# Tuning a nanobody against a helix-turn-helix regulator

The target was a helix-turn-helix transcriptional regulator from Cyanobacteriota, possibly a single domain of the full protein. The nanobody's site on it was a mostly helical surface that mixed hydrophobic side chains with acidic and polar ones.

Target sequence: MEMIEKINYENRAKIFTALSDPTRLRLVDLLLSTDEISCSEIAEQLDISLSLSCHHLKVLTEAGLAKNYKKGQTRYYSLDRTILNSTLESLNSLIR

Starting nanobody sequence: QVQLQESGGGLVQPGSSLRLSCAASGFTFGDYMMAWVRQAPGKGPEWVSSIGILFDSKWYATSVKGRFSISRDNPSKTLYLQMNSLRPEDSAVYYCARSKFGGSLSGIDYRGQGTQVTVSS

All structures and effects on binding described here were computed, and none was tested experimentally. Residues are numbered sequentially along each chain.

In the starting model, the nanobody's CDR2 loop gathered around target Asp29, hydrogen bonding to it through the backbone of residues 53 to 57 while packing against target Leu25, Val28 and Leu32. Binder Trp59 and the CDR3 loop held a second patch around target Gln45. Each mutant was made from the best design so far and compared with it.

## Gly103 to Arg

Binder Gly103, in CDR3, only grazed target Gln45. Changing it to arginine was expected to enhance affinity, and the mutation was kept. Arg103 packed against Gln45 and hydrogen bonded to it through its backbone. The long, positive side chain probably suited a patch flanked by the target's acidic Glu44 and Asp47.

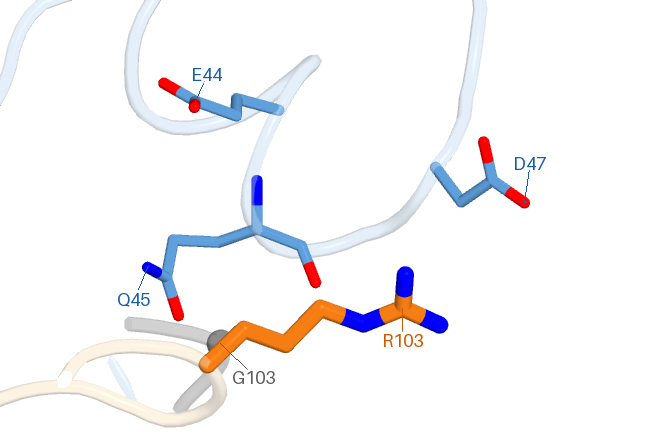
Gly103 to Arg, with the old residue in gray, the new one in orange, and target Glu44, Gln45 and Asp47 in blue. Dashes in these pictures mark polar contacts in a single prediction; some don't hold up in repeat predictions, and the text doesn't count them.

## Leu54 to Ile

In CDR2, Leu54 rested against target Leu32 and made a backbone hydrogen bond to Asp29. Isoleucine here was predicted to reduce affinity, so leucine stayed. Ile54 preserved both contacts and also reached target Leu88, which left the loss unexplained. Branching closer to the backbone may have suited the loop less well.

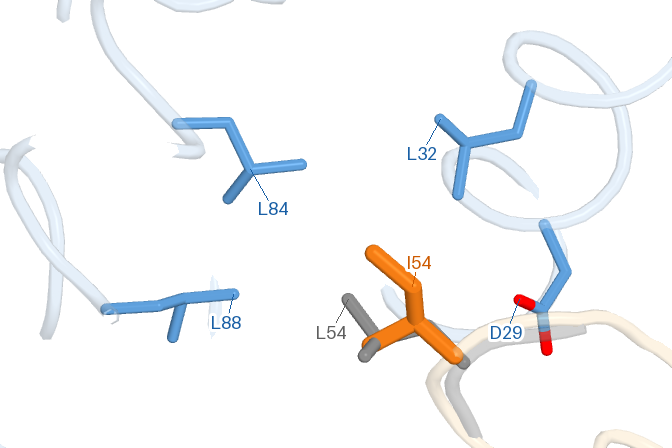
Leu54 to Ile, beside target Asp29, Leu32, Leu84 and Leu88.

## Phe55 to Trp and Gly102 to Asn

Phe55, in CDR2, lay against target Leu25, Val28 and Asp29, while the backbone of Gly102, in CDR3, hydrogen bonded to target Gln45. Mutating them to tryptophan and asparagine was expected to reduce affinity greatly, and both were discarded. The mutant could not be placed reliably on the target. The larger ring may have been hard to accommodate, but either mutation could have contributed.

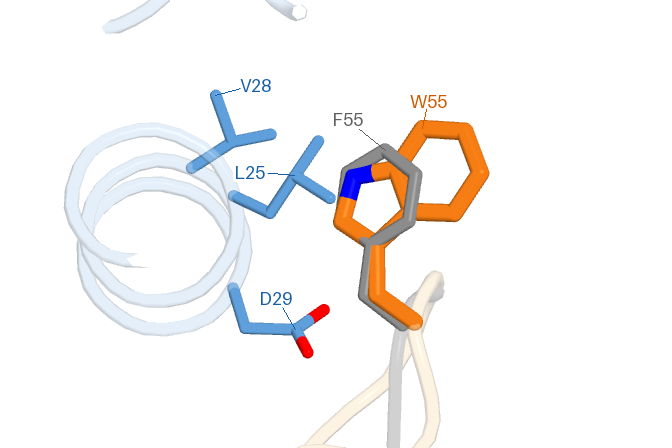
Phe55 to Trp, with target Leu25, Val28 and Asp29.

## Phe55 to Lys and Lys100 to His

This mutant put lysine in place of the ring that covered target Leu25 and Val28, and histidine in place of CDR3's Lys100, whose backbone bonded to target Ser33. A large reduction in affinity was predicted, and the pair was dropped. No dependable binding geometry emerged. A charge on a hydrophobic patch was a plausible cost, though it was not separated from the histidine's effect.

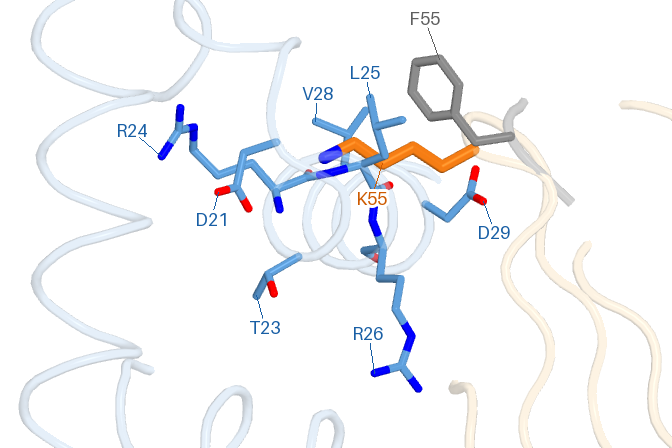
Phe55 to Lys, overlaid on the earlier design's pose near target Leu25, Arg26, Val28 and Asp29.

## Ile53 to His

Ile53, in CDR2, touched target Leu32 and Ser33 and joined the backbone hydrogen bonds to Asp29. With histidine there, affinity was expected to fall sharply, so isoleucine remained. His53 kept only the Leu32 contact, although binder Arg103 gained a hydrogen bond to the backbone of target Glu44. The flat, polar ring probably fitted poorly and loosened the loop's hold on Asp29.

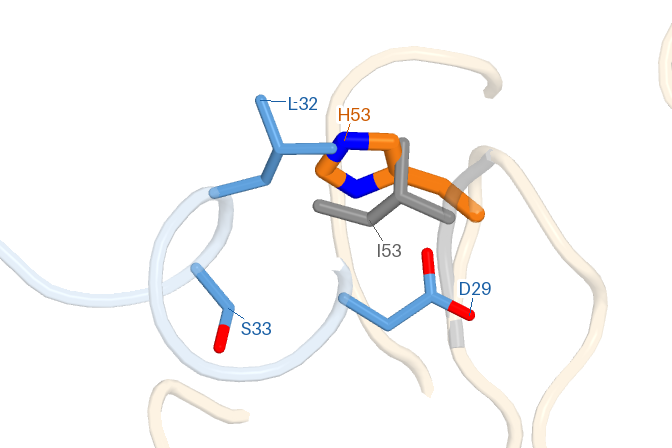
Ile53 to His, next to target Asp29, Leu32 and Ser33.

## Gly102 to Asn and Arg103 to Gln

Both of these CDR3 residues bonded to target Gln45 through their backbones, and Arg103 also leaned against it. Replacing them with asparagine and glutamine was expected to reduce affinity, and neither was retained. Asn102 had no lasting contact with the target, and Gln103 only brushed Gln45. The weakened hold on that residue was the likely cause, though each mutation's share was unclear.

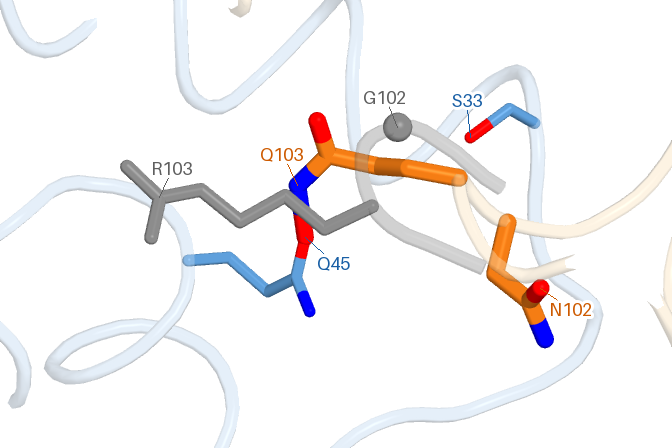
Gly102 to Asn and Arg103 to Gln near target Ser33 and Gln45, with the old binder overlaid on the new pose.

## Lys100 to Leu

Binder Lys100 engaged target Ser33 through its backbone. Leucine lowered the predicted affinity and was set aside. The hydrogen bond survived, so direct contacts did not account for the result. A positive side chain may have been preferable near acidic target residues such as Asp35.

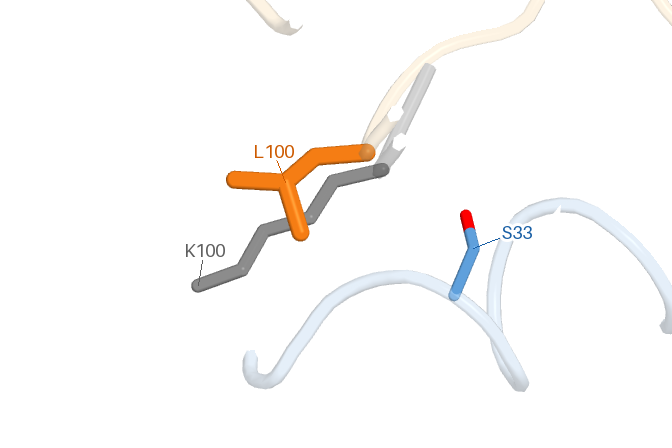
Lys100 to Leu, with target Ser33.

## Leu54 to Gln and Ser57 to Asp

Binder Leu54 touched target Leu32, while Ser57, also in CDR2, sat against target Arg26 and bonded to Asp29 through both backbone and side chain. Together, glutamine at 54 and aspartate at 57 were expected to reduce affinity severely, and they were not kept. The modeled complex was too uncertain to read contacts from. Repulsion between the new aspartate and Asp29, poorer hydrophobic packing, or both could have been responsible.

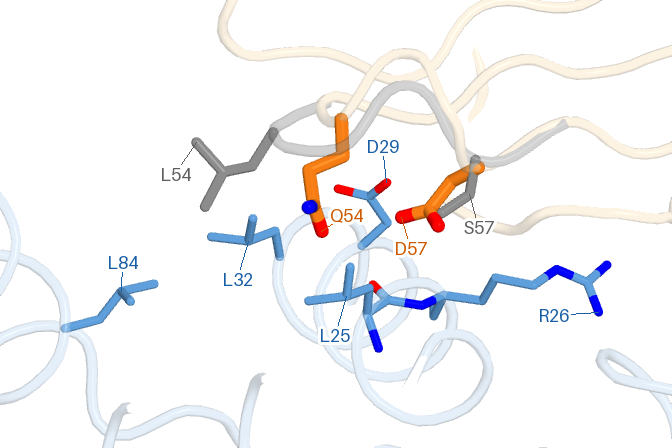
Leu54 to Gln and Ser57 to Asp, overlaid on the earlier design's pose with target Leu25, Arg26, Asp29, Leu32 and Leu84.

## Ser57 to His

Here binder Ser57, whose hydroxyl bonded to target Asp29, was changed alone to histidine. The prediction was a steep drop in affinity, so serine stayed. His57 gained a hydrogen bond to target Arg26 but lost the side-chain bond to Asp29, and binder Trp59 lost its packing against target Leu30. The position seemed to need a small partner for Asp29, and a new bond elsewhere did not compensate.

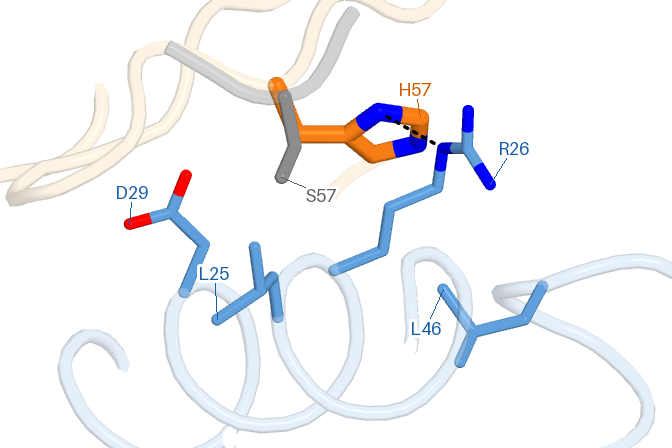
Ser57 to His, among target Leu25, Arg26, Asp29 and Leu46.

## Asp56 to Leu

Asp56, in CDR2, contacted target Asp29 through a backbone hydrogen bond. Its replacement by leucine was expected to enhance affinity, and Leu56 joined Arg103 in the best design so far. The backbone bond remained and no new contact appeared. The gain may have come from removing a negative charge near Asp29, since like charges repel without touching.

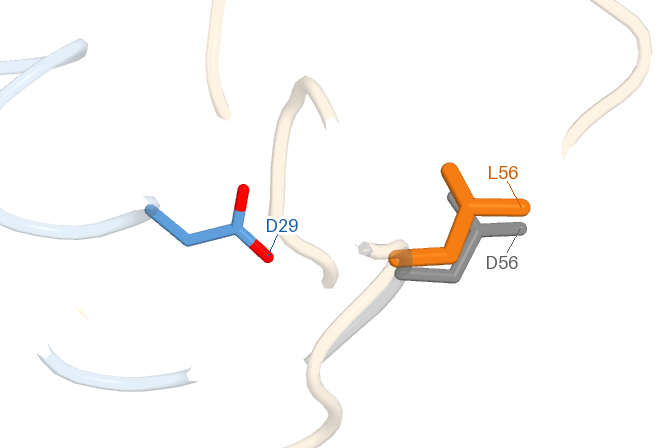
Asp56 to Leu, beside target Asp29.

## Phe101 to Leu and Gly102 to Pro

In CDR3, Phe101 packed against target Gln45 and Gly102 made a backbone hydrogen bond to it. Leucine and proline at these positions enhanced the predicted affinity, and both were carried forward. Leu101 still met Gln45, while Pro102 traded the hydrogen bond for packing against target Leu30 and Gln45. Binder Met33 and Trp59 both lost contact with Leu30. Proline may have stiffened the loop in a useful shape, but neither mutation was tested alone.

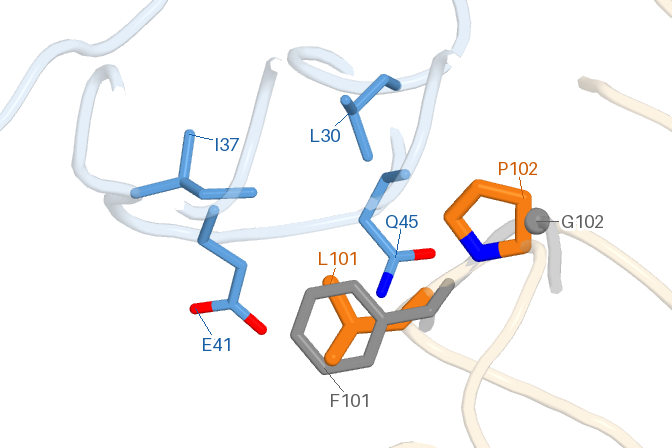
Phe101 to Leu and Gly102 to Pro, with target Leu30, Ile37, Glu41 and Gln45.

## Phe55 to Arg

Binder Phe55, still seated against target Leu25, Val28 and Asp29, became arginine. This was expected to reduce affinity drastically, and phenylalanine was retained. The mutant had no well-defined position on the target. Although arginine can pair with aspartate, that attraction apparently could not replace the ring's hydrophobic packing.

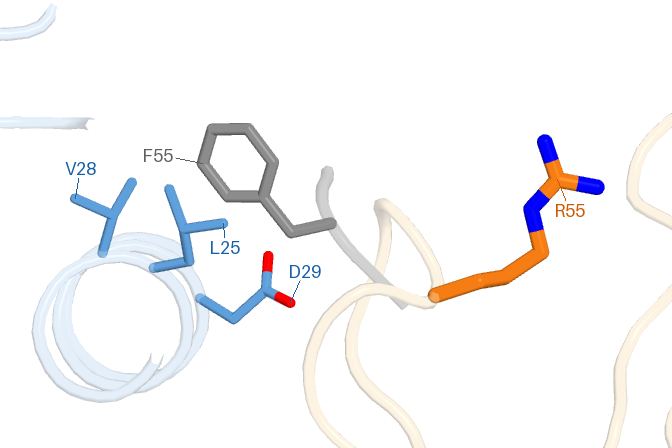
Phe55 to Arg, overlaid on the earlier design's pose beside target Leu25, Val28 and Asp29.

## Ser99 to Ala and Lys100 to Arg

Ser99, in CDR3, had no consistent target contact, and its neighbor Lys100 made a backbone bond to target Ser33. With alanine and arginine in their places, affinity was expected to stay about the same, and the pair was not adopted. Ala99 skimmed Ser33, Arg100 kept the backbone bond, and binder Leu54 picked up target Leu88. Both mutations were probably too conservative to matter much.

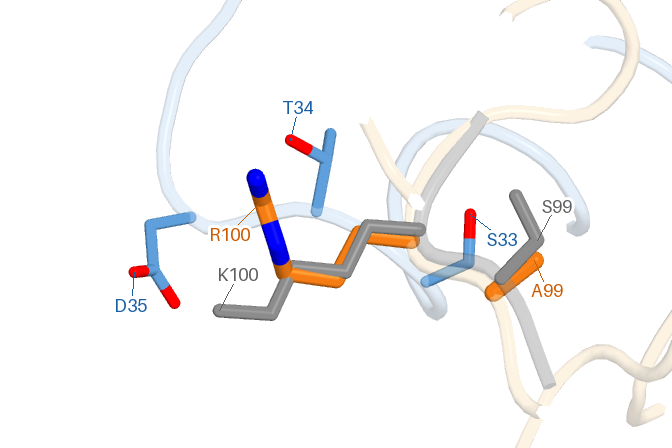
Ser99 to Ala and Lys100 to Arg, near target Ser33, Thr34 and Asp35.

## Phe55 to Tyr and Lys58 to Tyr

Tyrosine replaced two CDR2 residues: Phe55, on the target's Leu25 and Val28 patch, and Lys58, which scarcely reached target Arg26. Affinity was predicted to be greatly reduced, and the mutant was rejected. Tyr55 made only glancing contact with target Asp29, as did Tyr58 with Arg26. Binder Leu56 and Ser57 lost their backbone bonds to Asp29, and Ser57 came away from Arg26. The added hydroxyl at 55 may have displaced the loop, though Tyr58 could also have played a part.

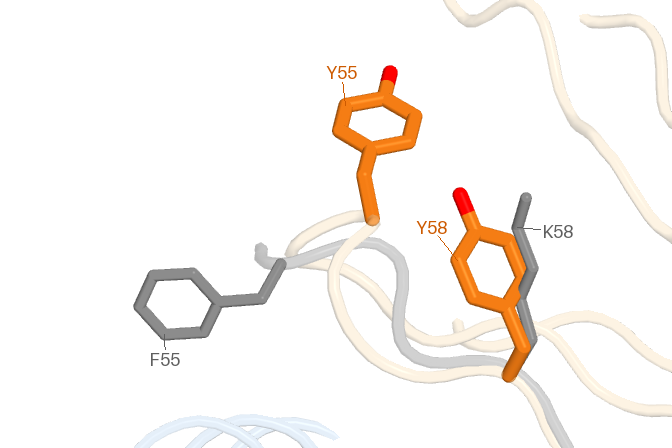
Phe55 to Tyr and Lys58 to Tyr, with the old binder overlaid on the new pose and no target residue close enough to draw.

## Phe55 to Met

Methionine, hydrophobic but flexible, took the place of the binder's ring against target Leu25, Val28 and Asp29. It was expected to reduce affinity substantially and was not kept. Met55 held on to Leu25 and Asp29, including the backbone bond, but missed Val28. Hydrophobic character alone seemed insufficient without the ring's shape.

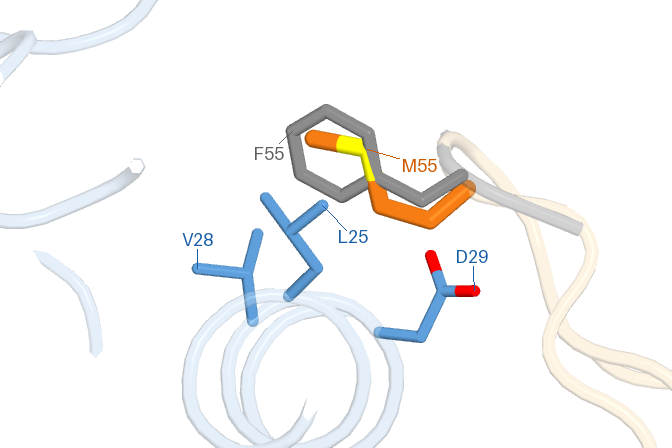
Phe55 to Met, against target Leu25, Val28 and Asp29.

## Pro102 to Gln

Binder Pro102 nestled against target Leu30 and Gln45. Mutation to glutamine brought a large predicted loss of affinity, so proline remained. Gln102 touched Gln45 and hydrogen bonded to it through backbone and side chain, but the Leu30 contact disappeared, as did the bond from binder Trp59 to the Gln45 backbone. A longer polar residue probably disturbed more than it added.

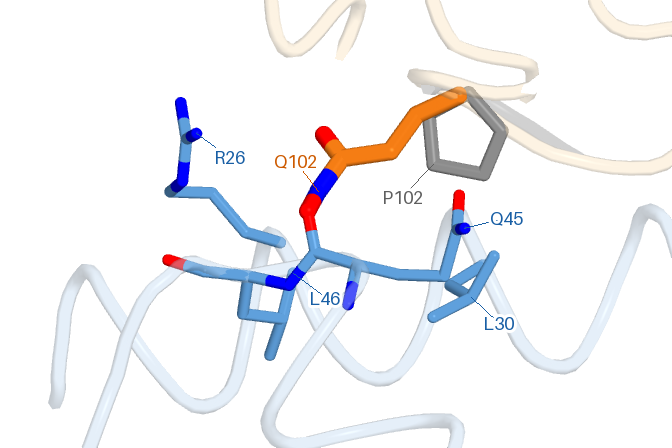
Pro102 to Gln, with target Arg26, Leu30, Gln45 and Leu46.

## Arg103 to Gly

By this stage, binder Arg103 formed a salt bridge with target Asp47 in addition to its contacts with Gln45. Returning it to glycine was expected to reduce affinity, and arginine stayed. Gly103 had no salt bridge and hardly met Gln45, although binder Pro102 gained a backbone bond to that residue. Arginine's reach and charge apparently still mattered in the altered loop.

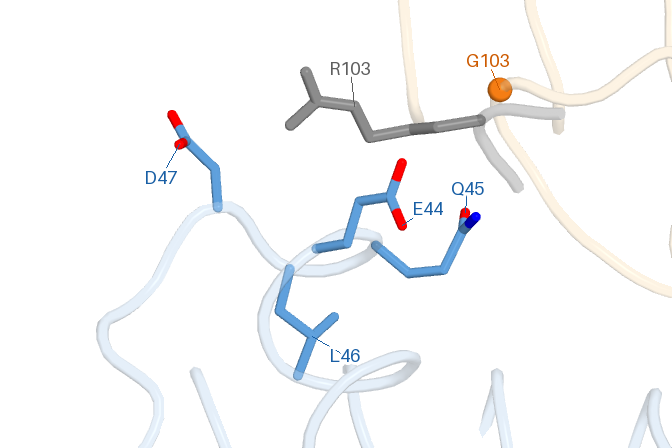
Arg103 to Gly, beside target Glu44, Gln45, Leu46 and Asp47.

## Lys100 to Arg

Binder Lys100, with its backbone bond to target Ser33, was changed to arginine on its own. Predicted affinity was essentially unchanged, and lysine was left in place. Arg100 kept that bond and added one to target Thr34. The shared positive charge may have counted for more than the extra bond, which would have competed with water.

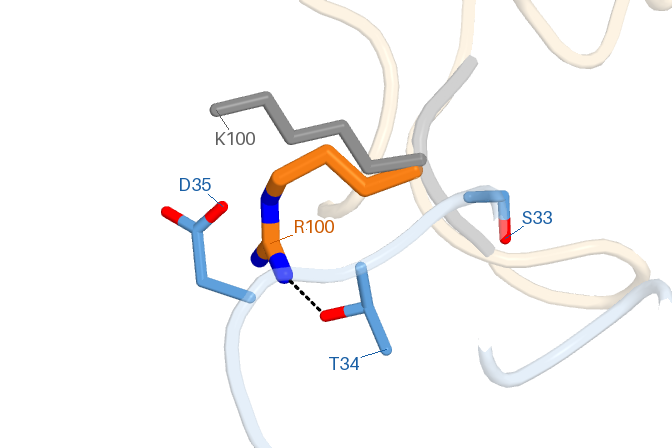
Lys100 to Arg, with target Ser33, Thr34 and Asp35.

## Phe55 to Val

Short, branched valine replaced binder Phe55, which spanned target Leu25, Val28 and Asp29. The mutation was expected to reduce affinity sharply and was discarded. Val55 retained the backbone bond to Asp29 but packed only against Leu25. It was probably too small to cover the patch.

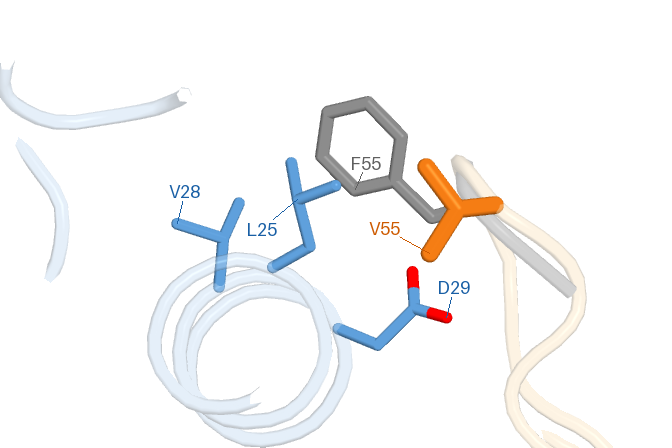
Phe55 to Val, near target Leu25, Val28 and Asp29.

## The final design and what the target favored

The best design overall combined Asp56 to Leu, Phe101 to Leu, Gly102 to Pro and Gly103 to Arg. Together they were expected to enhance affinity greatly over the starting nanobody, and the interface was modeled with confidence.

Final nanobody sequence: QVQLQESGGGLVQPGSSLRLSCAASGFTFGDYMMAWVRQAPGKGPEWVSSIGILFLSKWYATSVKGRFSISRDNPSKTLYLQMNSLRPEDSAVYYCARSKLPRSLSGIDYRGQGTQVTVSS

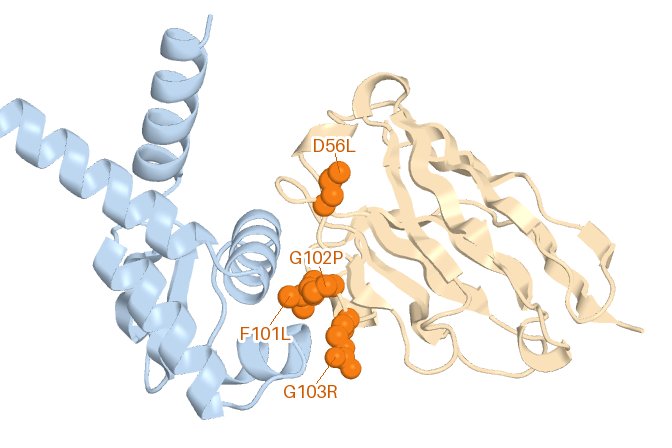
The final complex, with the target in pale blue, the nanobody in pale orange, and side chains that differ from the start as orange spheres.

The predictions favored a CDR2 backbone wrapped around target Asp29, supported by closely fitting side chains. Binder position 55 called for phenylalanine against target Leu25 and Val28, and every mutant that replaced it fared far worse. Isoleucine at 53 and leucine at 54 were preferred against target Leu32, a small serine at 57 as a partner for Asp29, and neutral leucine over aspartate at 56.

Around target Gln45, where binder Trp59 also contributed, the models favored Leu101 paired with Pro102, followed by an arginine able to reach target Asp47. Either lysine or arginine served at binder position 100. The predictions argued against acidic side chains near target Asp29, histidine at binder positions 53 or 57, and a long polar residue at 102. New hydrogen bonds brought no predicted advantage when they came at the expense of the existing hold on target Asp29 or Gln45.